# Designing a minibinder against a Flavobacterium 2'-5' RNA ligase superfamily protein

The target is a 2'-5' RNA ligase superfamily protein from Flavobacterium.

Target sequence: MEGHYSVAFYPSETVIAQVKGMKERLSDKVGWFHSKNSVGHITVCEFKASDAVIEKVKQQLTRLADGFEPVKVRLTNFGSYPNGAFFIAPDAISKSNLKPIMKRINDTLIIKNLHKSDDPHLSIARRLTPEHIETAYKMFTEIDTHFLCESMVLRKFNETIKQFEVTDTFPFQGNPQKEIQGTLF

Starting binder: MSDDDDDDYSDRDFSSDPADYGFLLENHLKLFRIAIRHAKSEETLRDQVIIFLKFYIKYLESQQ

The two are predicted to dock like this:
């Protein structure tokens, strides 16, 4: 029996509210779209896992988070993917700080069919038509907001509500790794 | 279209089948032109070009 899981960075409550407002404004113009009701986040990866495997993943995430330092993230651009996603992008400095963390997580997890992200982004909408993508670009031309990324979350997909829900939070502790007697806890 | 289709799965999922998305080369070029037209900086332009080229490469490889 396998669950659907995600590792993600959640922005501040202020940014979450900003993105929710953007999703609502877009929906008023183009109608419902995929992820319209989701909480804004930056996905690191998605995967399926059994209960036994997920407990090992939680141990890995705890160890990883112990060594990560909080990262300032500045959100300054809009972009899109060819699959119809419209998103907010971090600036170059913020990407350069997030990418090594995302790569470290994705290289460490013991999941064979891990769906990895290497391009940090905060989706507003998914699977928009070309017409709706252009509408979004015309509605949303500038953004400059920020948050402190000081944790990562593990989420489990809830099939009843069709949304991921946070099950665990792993605060970044900034502890240097030591070669003697293992890792600080 | 029902609320049952509302999900928050990753948008970087390259298992998005071009047929499911209705992919034709013309649609990809249209989306590419829209992304380039709206890029507000050289950095954003470079990032959008890289995104679209990577997707197209994966699409072509899937046709093998």
């Amino acid at each position: 029996m396998e669950g659907h899981y995600s590792v993600a960075f959640y922005p501040s409550e202020t940014v979450i509210a900003q993105v929710k407002g953007m999703k609502e404004r877009l929906s008023d113009k183009v109608g419902w779209f995929h992820s319209k009701n989701s909480v804004g986040h930056i996905t690191v990866c998605e995967f399926k896992a059994s209960d036994a495997v997920i407990e090992k993943v939680k141990q890995q995430l705890t160890r990883l988070a112990d060594g990560f330092e909080p990262v300032k993230v500045r959100l300054t651009n809009f972009g899109s993917y060819p699959n119809g996603a419209f998103f907010i992008a971090p600036d170059a400095i913020s990407k350069s700080n997030l990418k090594p963390i995302m790569k470290r997580i994705n290289d460490t997890l013991i999941i064979k069919n891990l769906h990895k992200s290497d391009d940090p982004h905060l989706s507003i909408a998914r699977r928009l038509t070309p017409e709706h993508i252009e509408t979004a670009y015309k509605m949303f031309t500038e953004i400059d907001t920020h948050f402190l990324c000081e944790s990562m979350v593990l989420r489990k997909f809830n099939e009843t509500i069709k949304q991921f829900e946070v099950t665990d939070t792993f605060p970044f502790q900034g502890n240097p790794q030591k070669e003697i007697q293992g890792t600080l806890f | 279209m029902s609320d049952d289709d509302d999900d928050d799965y990753s948008d970087r999922d390259f298992s998005s089948d071009p047929a499911d998305y209705g992919f034709l080369l013309e649609n990809h070029l249209k989306l590419f032109r829209i992304a380039i037209r709206h890029a507000k900086s050289e950095e954003t332009l470079r990032d959008q070009v890289i995104i679209f080229l990577k997707f197209y490469i994966k699409y072509l490889e899937s046709q093998q």

Every structure and binding effect described here is computed, not measured.

1. When Y21W and Q48F are introduced, the predicted complex is far weaker. In the starting binder, loop residue Y21 has no stable contact, while Q48 on helix 2 rests against target G79 and hydrogen bonds to the S80 backbone. Phenylalanine cannot make that bond, which may matter, but the candidate cannot be placed reliably and neither substitution is tested alone. Both are dropped.

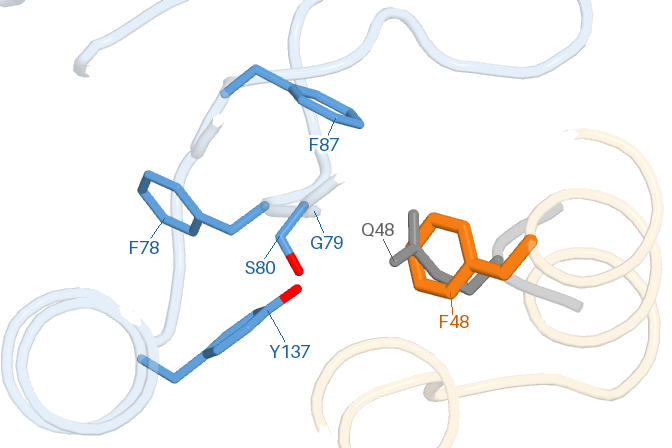
Q48F, with the old side chain in gray, the new one in orange, and target residues including G79 and S80 in blue. Throughout, dashed lines are the polar contacts of just the one model drawn; some don't hold up in repeat predictions, and the text doesn't count them.

2. Carrying Y9T, D13S and L31Y, the binder is predicted to outperform the starting design. On helix 1, Y31 keeps leucine's contacts with target P82, P130 and I133, adds G84 and T129, and hydrogen bonds to the L128 backbone. A ring tipped with a hydroxyl plausibly suits this nonpolar patch with its exposed backbone. In the binder's N-terminal loop, T9 retains only target F164, giving up H4, F157 and R126, and position 13 stays unengaged. Credit cannot be divided, and all three carry forward.

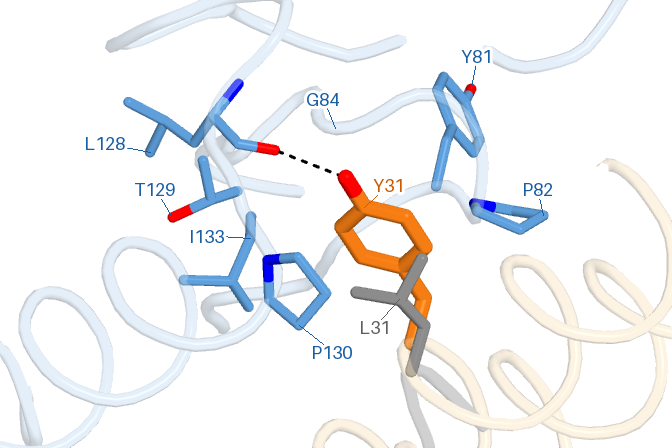
L31Y among target P82, G84, L128, T129, P130 and I133.

3. Here's my read on I34V with K40L: probably no real difference in predicted affinity. On helix 1, the smaller valine still meets target E134 and Y137, trading P130 for I133. In the loop between the helices, leucine leans on target T141 as lysine did, suggesting that the charge is dispensable. Neither is kept.

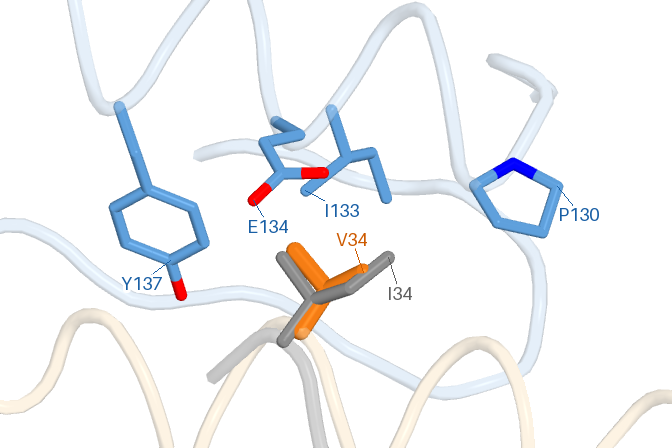
I34V beside target P130, I133, E134 and Y137.

4. The prediction for D6E, R12F and Q48I places this candidate below the best design so far. Loop position 6 goes from glancing contacts to hydrogen bonds with target H41, T43 and R126, and the previously free position 12 grazes target N83. Isoleucine at 48, however, loses the bond to the target's S80 backbone. That loss may outweigh the gains, and the set is discarded.

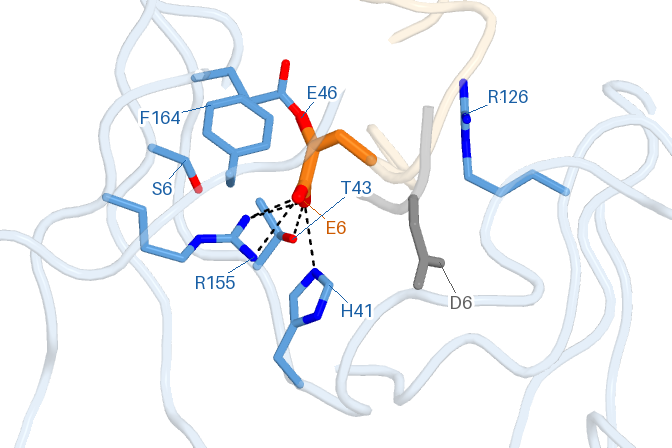
D6E near target H41, T43 and R126, with the old binder overlaid on the new pose.

5. For the T9Q, H38Y and T44Q candidate, predicted affinity stays level with the best design so far. On helix 1, Y38 preserves histidine's hydrogen bond to target E134 and contact with Y137, adding K138. On helix 2, position 44 switches its hydrogen bond from target N77 to the F78 backbone. Position 9 exchanges target F164 for a backbone bond to R126, and the binder shifts. These look like even trades, and none is retained.

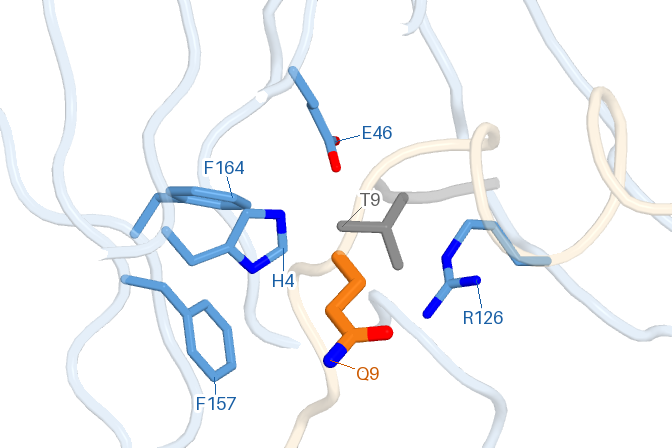
T9Q with target H4, R126, F157 and F164.

6. With D5E and D8Y in place, the modelled complex is about as tight as before. Loop position 5 only skims the target with either acid. Binder D8 had a salt bridge to target R126, a hydrogen bond to S123 and contact with H41, whereas tyrosine merely brushes E46. The contacts do not explain why losing so much costs so little. The best design so far stands.

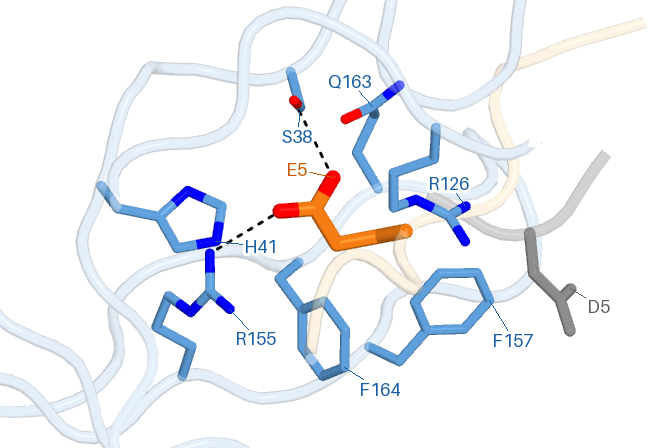
D5E near target S38, R126 and Q163, with the old binder superimposed on the new pose.

7. A binder bearing D7M and K40R is expected to match the best design so far. Position 7 leaves target F157 for H4 and F164, reasonable partners for a flexible nonpolar side chain, and its backbone bonds to R126. Binder D8 stops packing against that arginine, perhaps cancelling any benefit. R40 sits against target T141 much as lysine did. Neither carries forward.

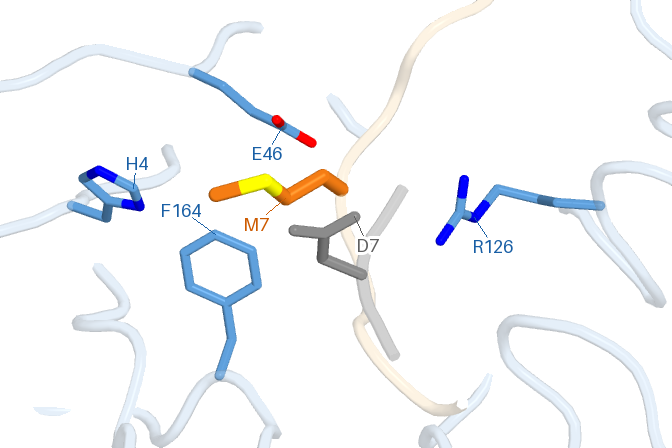
D7M beside target H4, R126 and F164, with the old binder laid over the new pose.

8. My reading of the prediction for D3R, D6Y and D7K is that affinity probably changes little. Light touches become firmer contacts for R3, against target W32, and for Y6, against target S38, F157, Q163 and F164. Meanwhile the binder moves, position 7 loses target F157, and binder D8 no longer packs against target R126. The loop seems to tolerate losing several negative charges, but the set is not adopted.

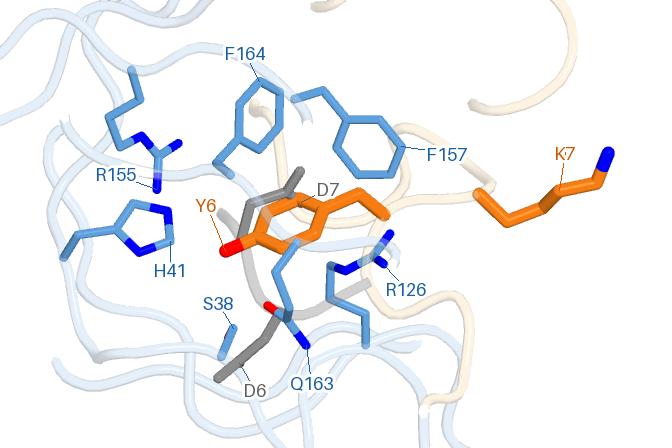
D6Y and D7K near target S38, R126, F157 and F164, with the old binder overlaid on the new pose.

9. Modelling H38I with Q48T puts the candidate below the best design so far. Isoleucine keeps target Y137 but cannot hydrogen bond to E134. Threonine is polar, yet apparently too short to reach the target's S80 backbone as glutamine did. The binder shifts, and its T44 also loses the bond to target N77. Missing hydrogen bonds on both helices are a likely cause, and both substitutions are dropped.

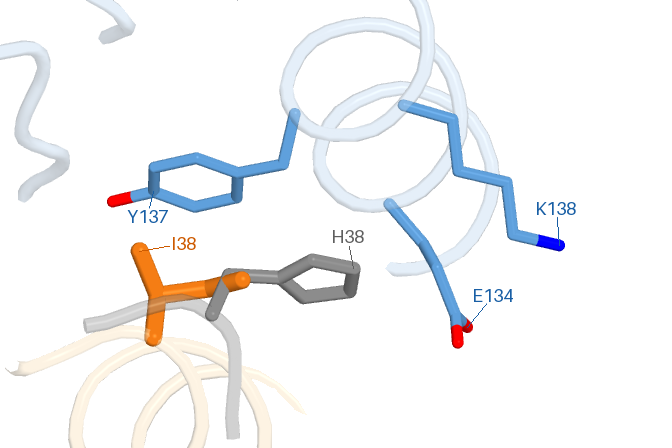
H38I facing target E134, Y137 and K138.

10. For S10T with T44I, computed affinity holds steady. Loop position 10 swaps a faint contact with target N83 for one with K116. Isoleucine at 44 still touches target N77 without threonine's hydrogen bond, while binder K40 gains a salt bridge to target E142. The lost bond may be minor, or compensated. Neither substitution is kept.

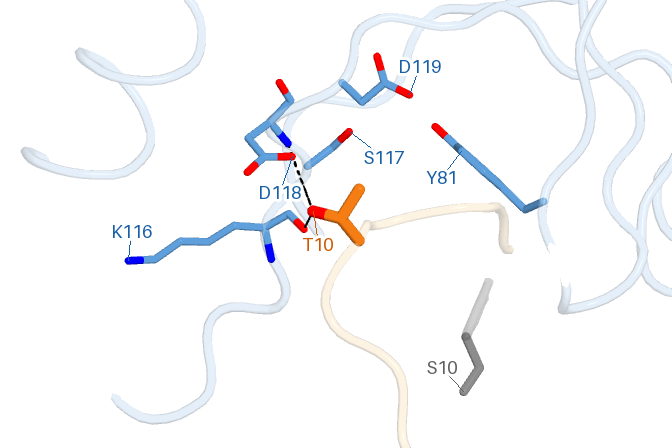
S10T near target K116 and S117, with the old binder superimposed on the new pose.

11. When D6A, D7F and R12Y go in, predicted binding is essentially no different. Position 6 remains marginal, and F7 gives up target F157 to graze H4 and E46. Y12 reaches target N83, where arginine had no lasting partner, and binder D5 gains a hydrogen bond to target S38. Extra aromatic surface seems to buy little without a snug site, and the candidate is set aside.

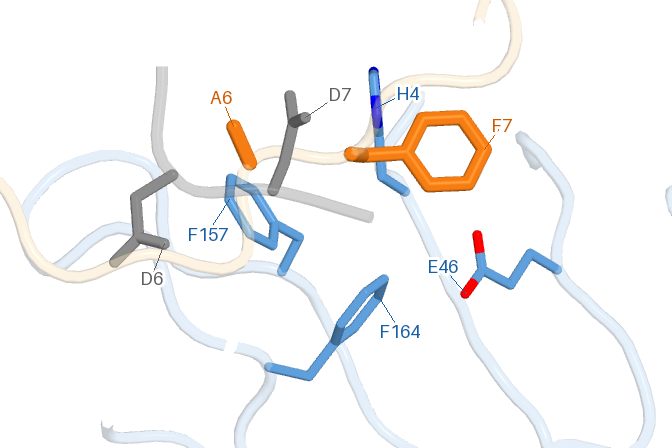
D6A and D7F with target H4, E46 and F157, the old binder laid over the new pose.

12. The binder carrying D4W and T9F matches the best design so far in predicted binding. Where aspartate hardly engaged, W4 lies against target H4 and bonds through its backbone to R126. Position 9 loses target F164 as the binder repositions. Binder D5 gains a salt bridge to target R155, and binder K40 leaves target T141. Gains and losses appear to balance, so nothing carries forward.

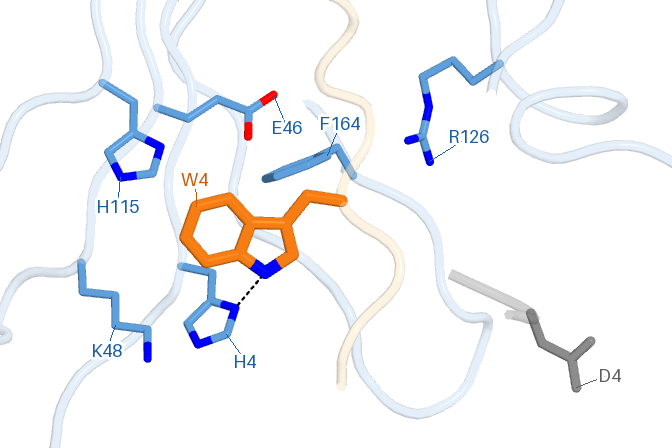
D4W beside target H4 and R126, with the old binder overlaid on the new pose.

13. My read on D8S with D11P is probably no real change in computed affinity. Serine gives up aspartate's contacts with target H41, S123 and R126, and proline loses position 11's slight ones. A new backbone bond from binder D4 to target R126 may compensate, suggesting that different parts of this loop can serve the same arginine. Neither is retained.

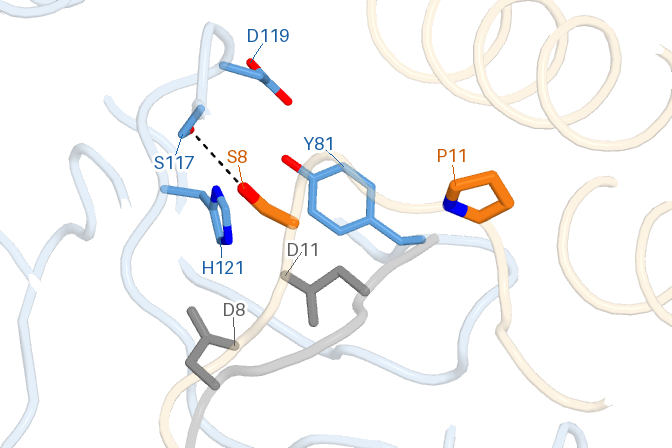
D8S and D11P near target Y81, S117, D119 and H121, with the old binder superimposed on the new pose.

14. The calculation places D4V, R37T and H38Y level with the best design so far. On helix 1, threonine removes the salt bridge to target E134, while Y38 again keeps the hydrogen bond to that glutamate and adds target K138. V4 firms up a slight contact with target K162. The salt bridge looks dispensable, at least in this company. The set is not kept.

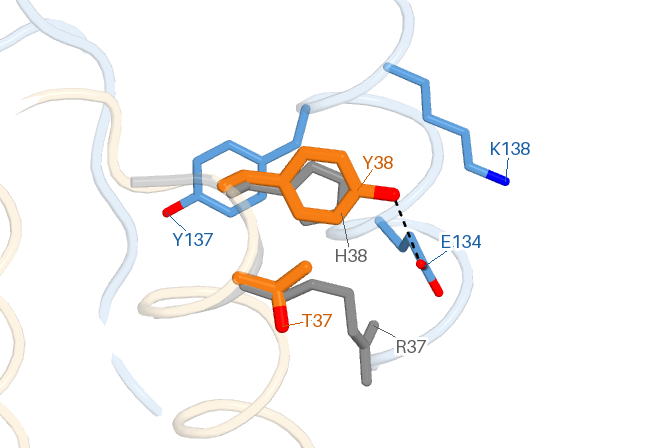
H38Y and R37T opposite target E134, Y137 and K138.

15. For the D6F and F52Y candidate, predicted affinity rises above the best design so far. On helix 2, F52 had no persistent contact, but tyrosine nestles against target S80, Y81 and P82 and hydrogen bonds to both the backbone and side chain of S80. Its hydroxyl plausibly anchors the ring. F6 replaces fleeting contacts with packing against target I161 and K162. The binder also shifts, and its S13 now bonds to target N83, H121 and S123. Either substitution could drive the gain, and both carry forward.

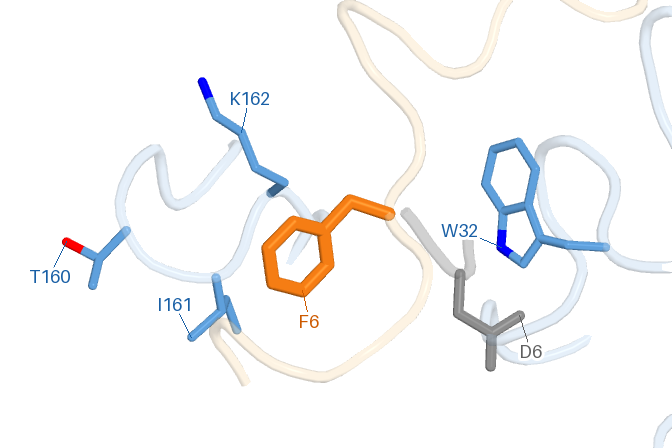
D6F beside target I161 and K162, with the old binder laid over the new pose.

16. Once D7S and D8L are added to this new design, the modelled complex is weaker. Binder D7 had hydrogen bonded to the target's S35 backbone, and binder D8 to target H34. Serine now holds nothing, and leucine moves onto target R127. As the pose changes, binder D11 loses its salt bridge to target R126, and binder S13 its bonds to target H121 and S123. The aspartates may help position the whole loop, and both stay.

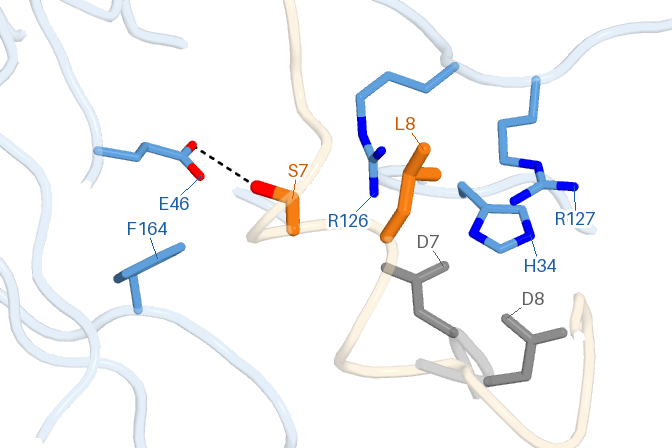
D7S and D8L near target H34, R126 and R127, with the old binder overlaid on the new pose.

17. With S15H and K40R, the binder is predicted to underperform the best design so far. R40 turns a slight touch on target T141 into packing and a hydrogen bond, plus a salt bridge to E142. Loop position 15 trades its backbone bond to target N83 for contact with target H115, which binder R12 and F14 stop packing against. Since K40R appeared in a neutral candidate earlier, S15H is the likelier cause, though it is not isolated. Both are dropped.

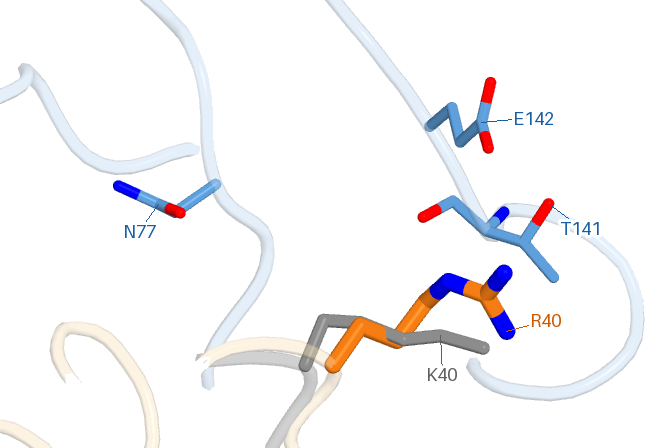
K40R with target N77, T141 and E142.

18. Here's my read on D8L with T9Y: probably a loss in predicted affinity. Leucine gives up the hydrogen bond to target H34 and settles against T43, C45, E46 and S117. Position 9 moves from skimming target H4 and F157 to resting on N83. In the shifted pose, binder D11 again loses its salt bridge to target R126, and binder S13 its bond to target N83. The new packing apparently cannot replace these polar contacts, and neither substitution is kept.

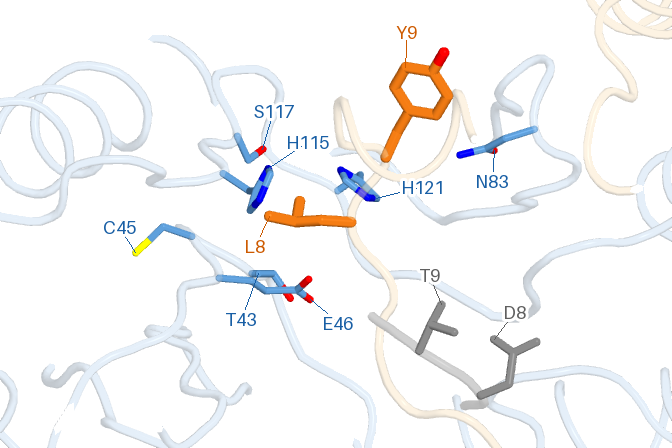
D8L and T9Y among target T43, C45, E46, N83 and S117, with the old binder superimposed on the new pose.

The best design overall is candidate 15, which carries D6F, Y9T, D13S, L31Y and F52Y and is predicted to bind far better than the starting binder.

Final sequence: MSDDDFDDTSDRSFSSDPADYGFLLENHLKYFRIAIRHAKSEETLRDQVIIYLKFYIKYLESQQ

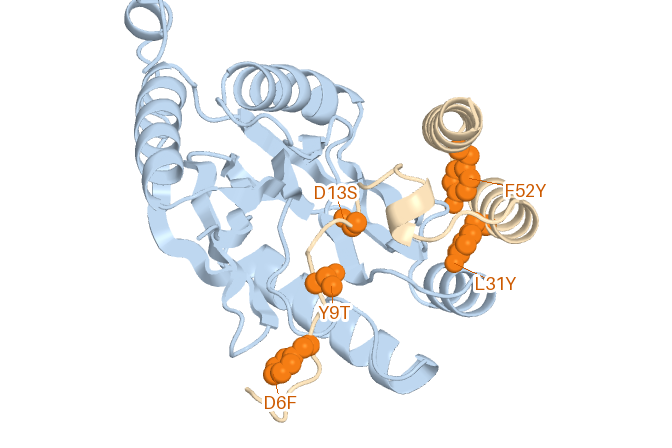
The final complex, with the target in pale blue, the binder in pale orange and side chains that differ from the start as orange spheres.

The predictions favor helix residues that combine packing with hydrogen bonds to the target's backbone. Binder Y31 bonds to target L128 while covering P82, P130 and I133, and binder Y52 and Q48 both bond to target S80. Each tyrosine arrived with other substitutions, so its contribution is inferred. Against target E134 and Y137, the models accept a branched nonpolar residue at binder position 34 and a hydrogen-bonding ring, histidine or tyrosine, at 38. Binder positions 37, 40 and 44 appear more forgiving.

In the binder's loop, the favored arrangement has a nonpolar ring at 6, aspartates at 7, 8 and 11, and serines at 13 and 15. This loop tolerates much while loosely placed, but seems less accommodating once its polar network forms around target N83, H121, S123 and R126. At that stage, the predictions argue against leucine at binder position 8 and histidine at 15, even though both make new contacts. They also argue against replacing binder Q48, since every candidate that does so, always alongside other changes, is predicted to bind more weakly.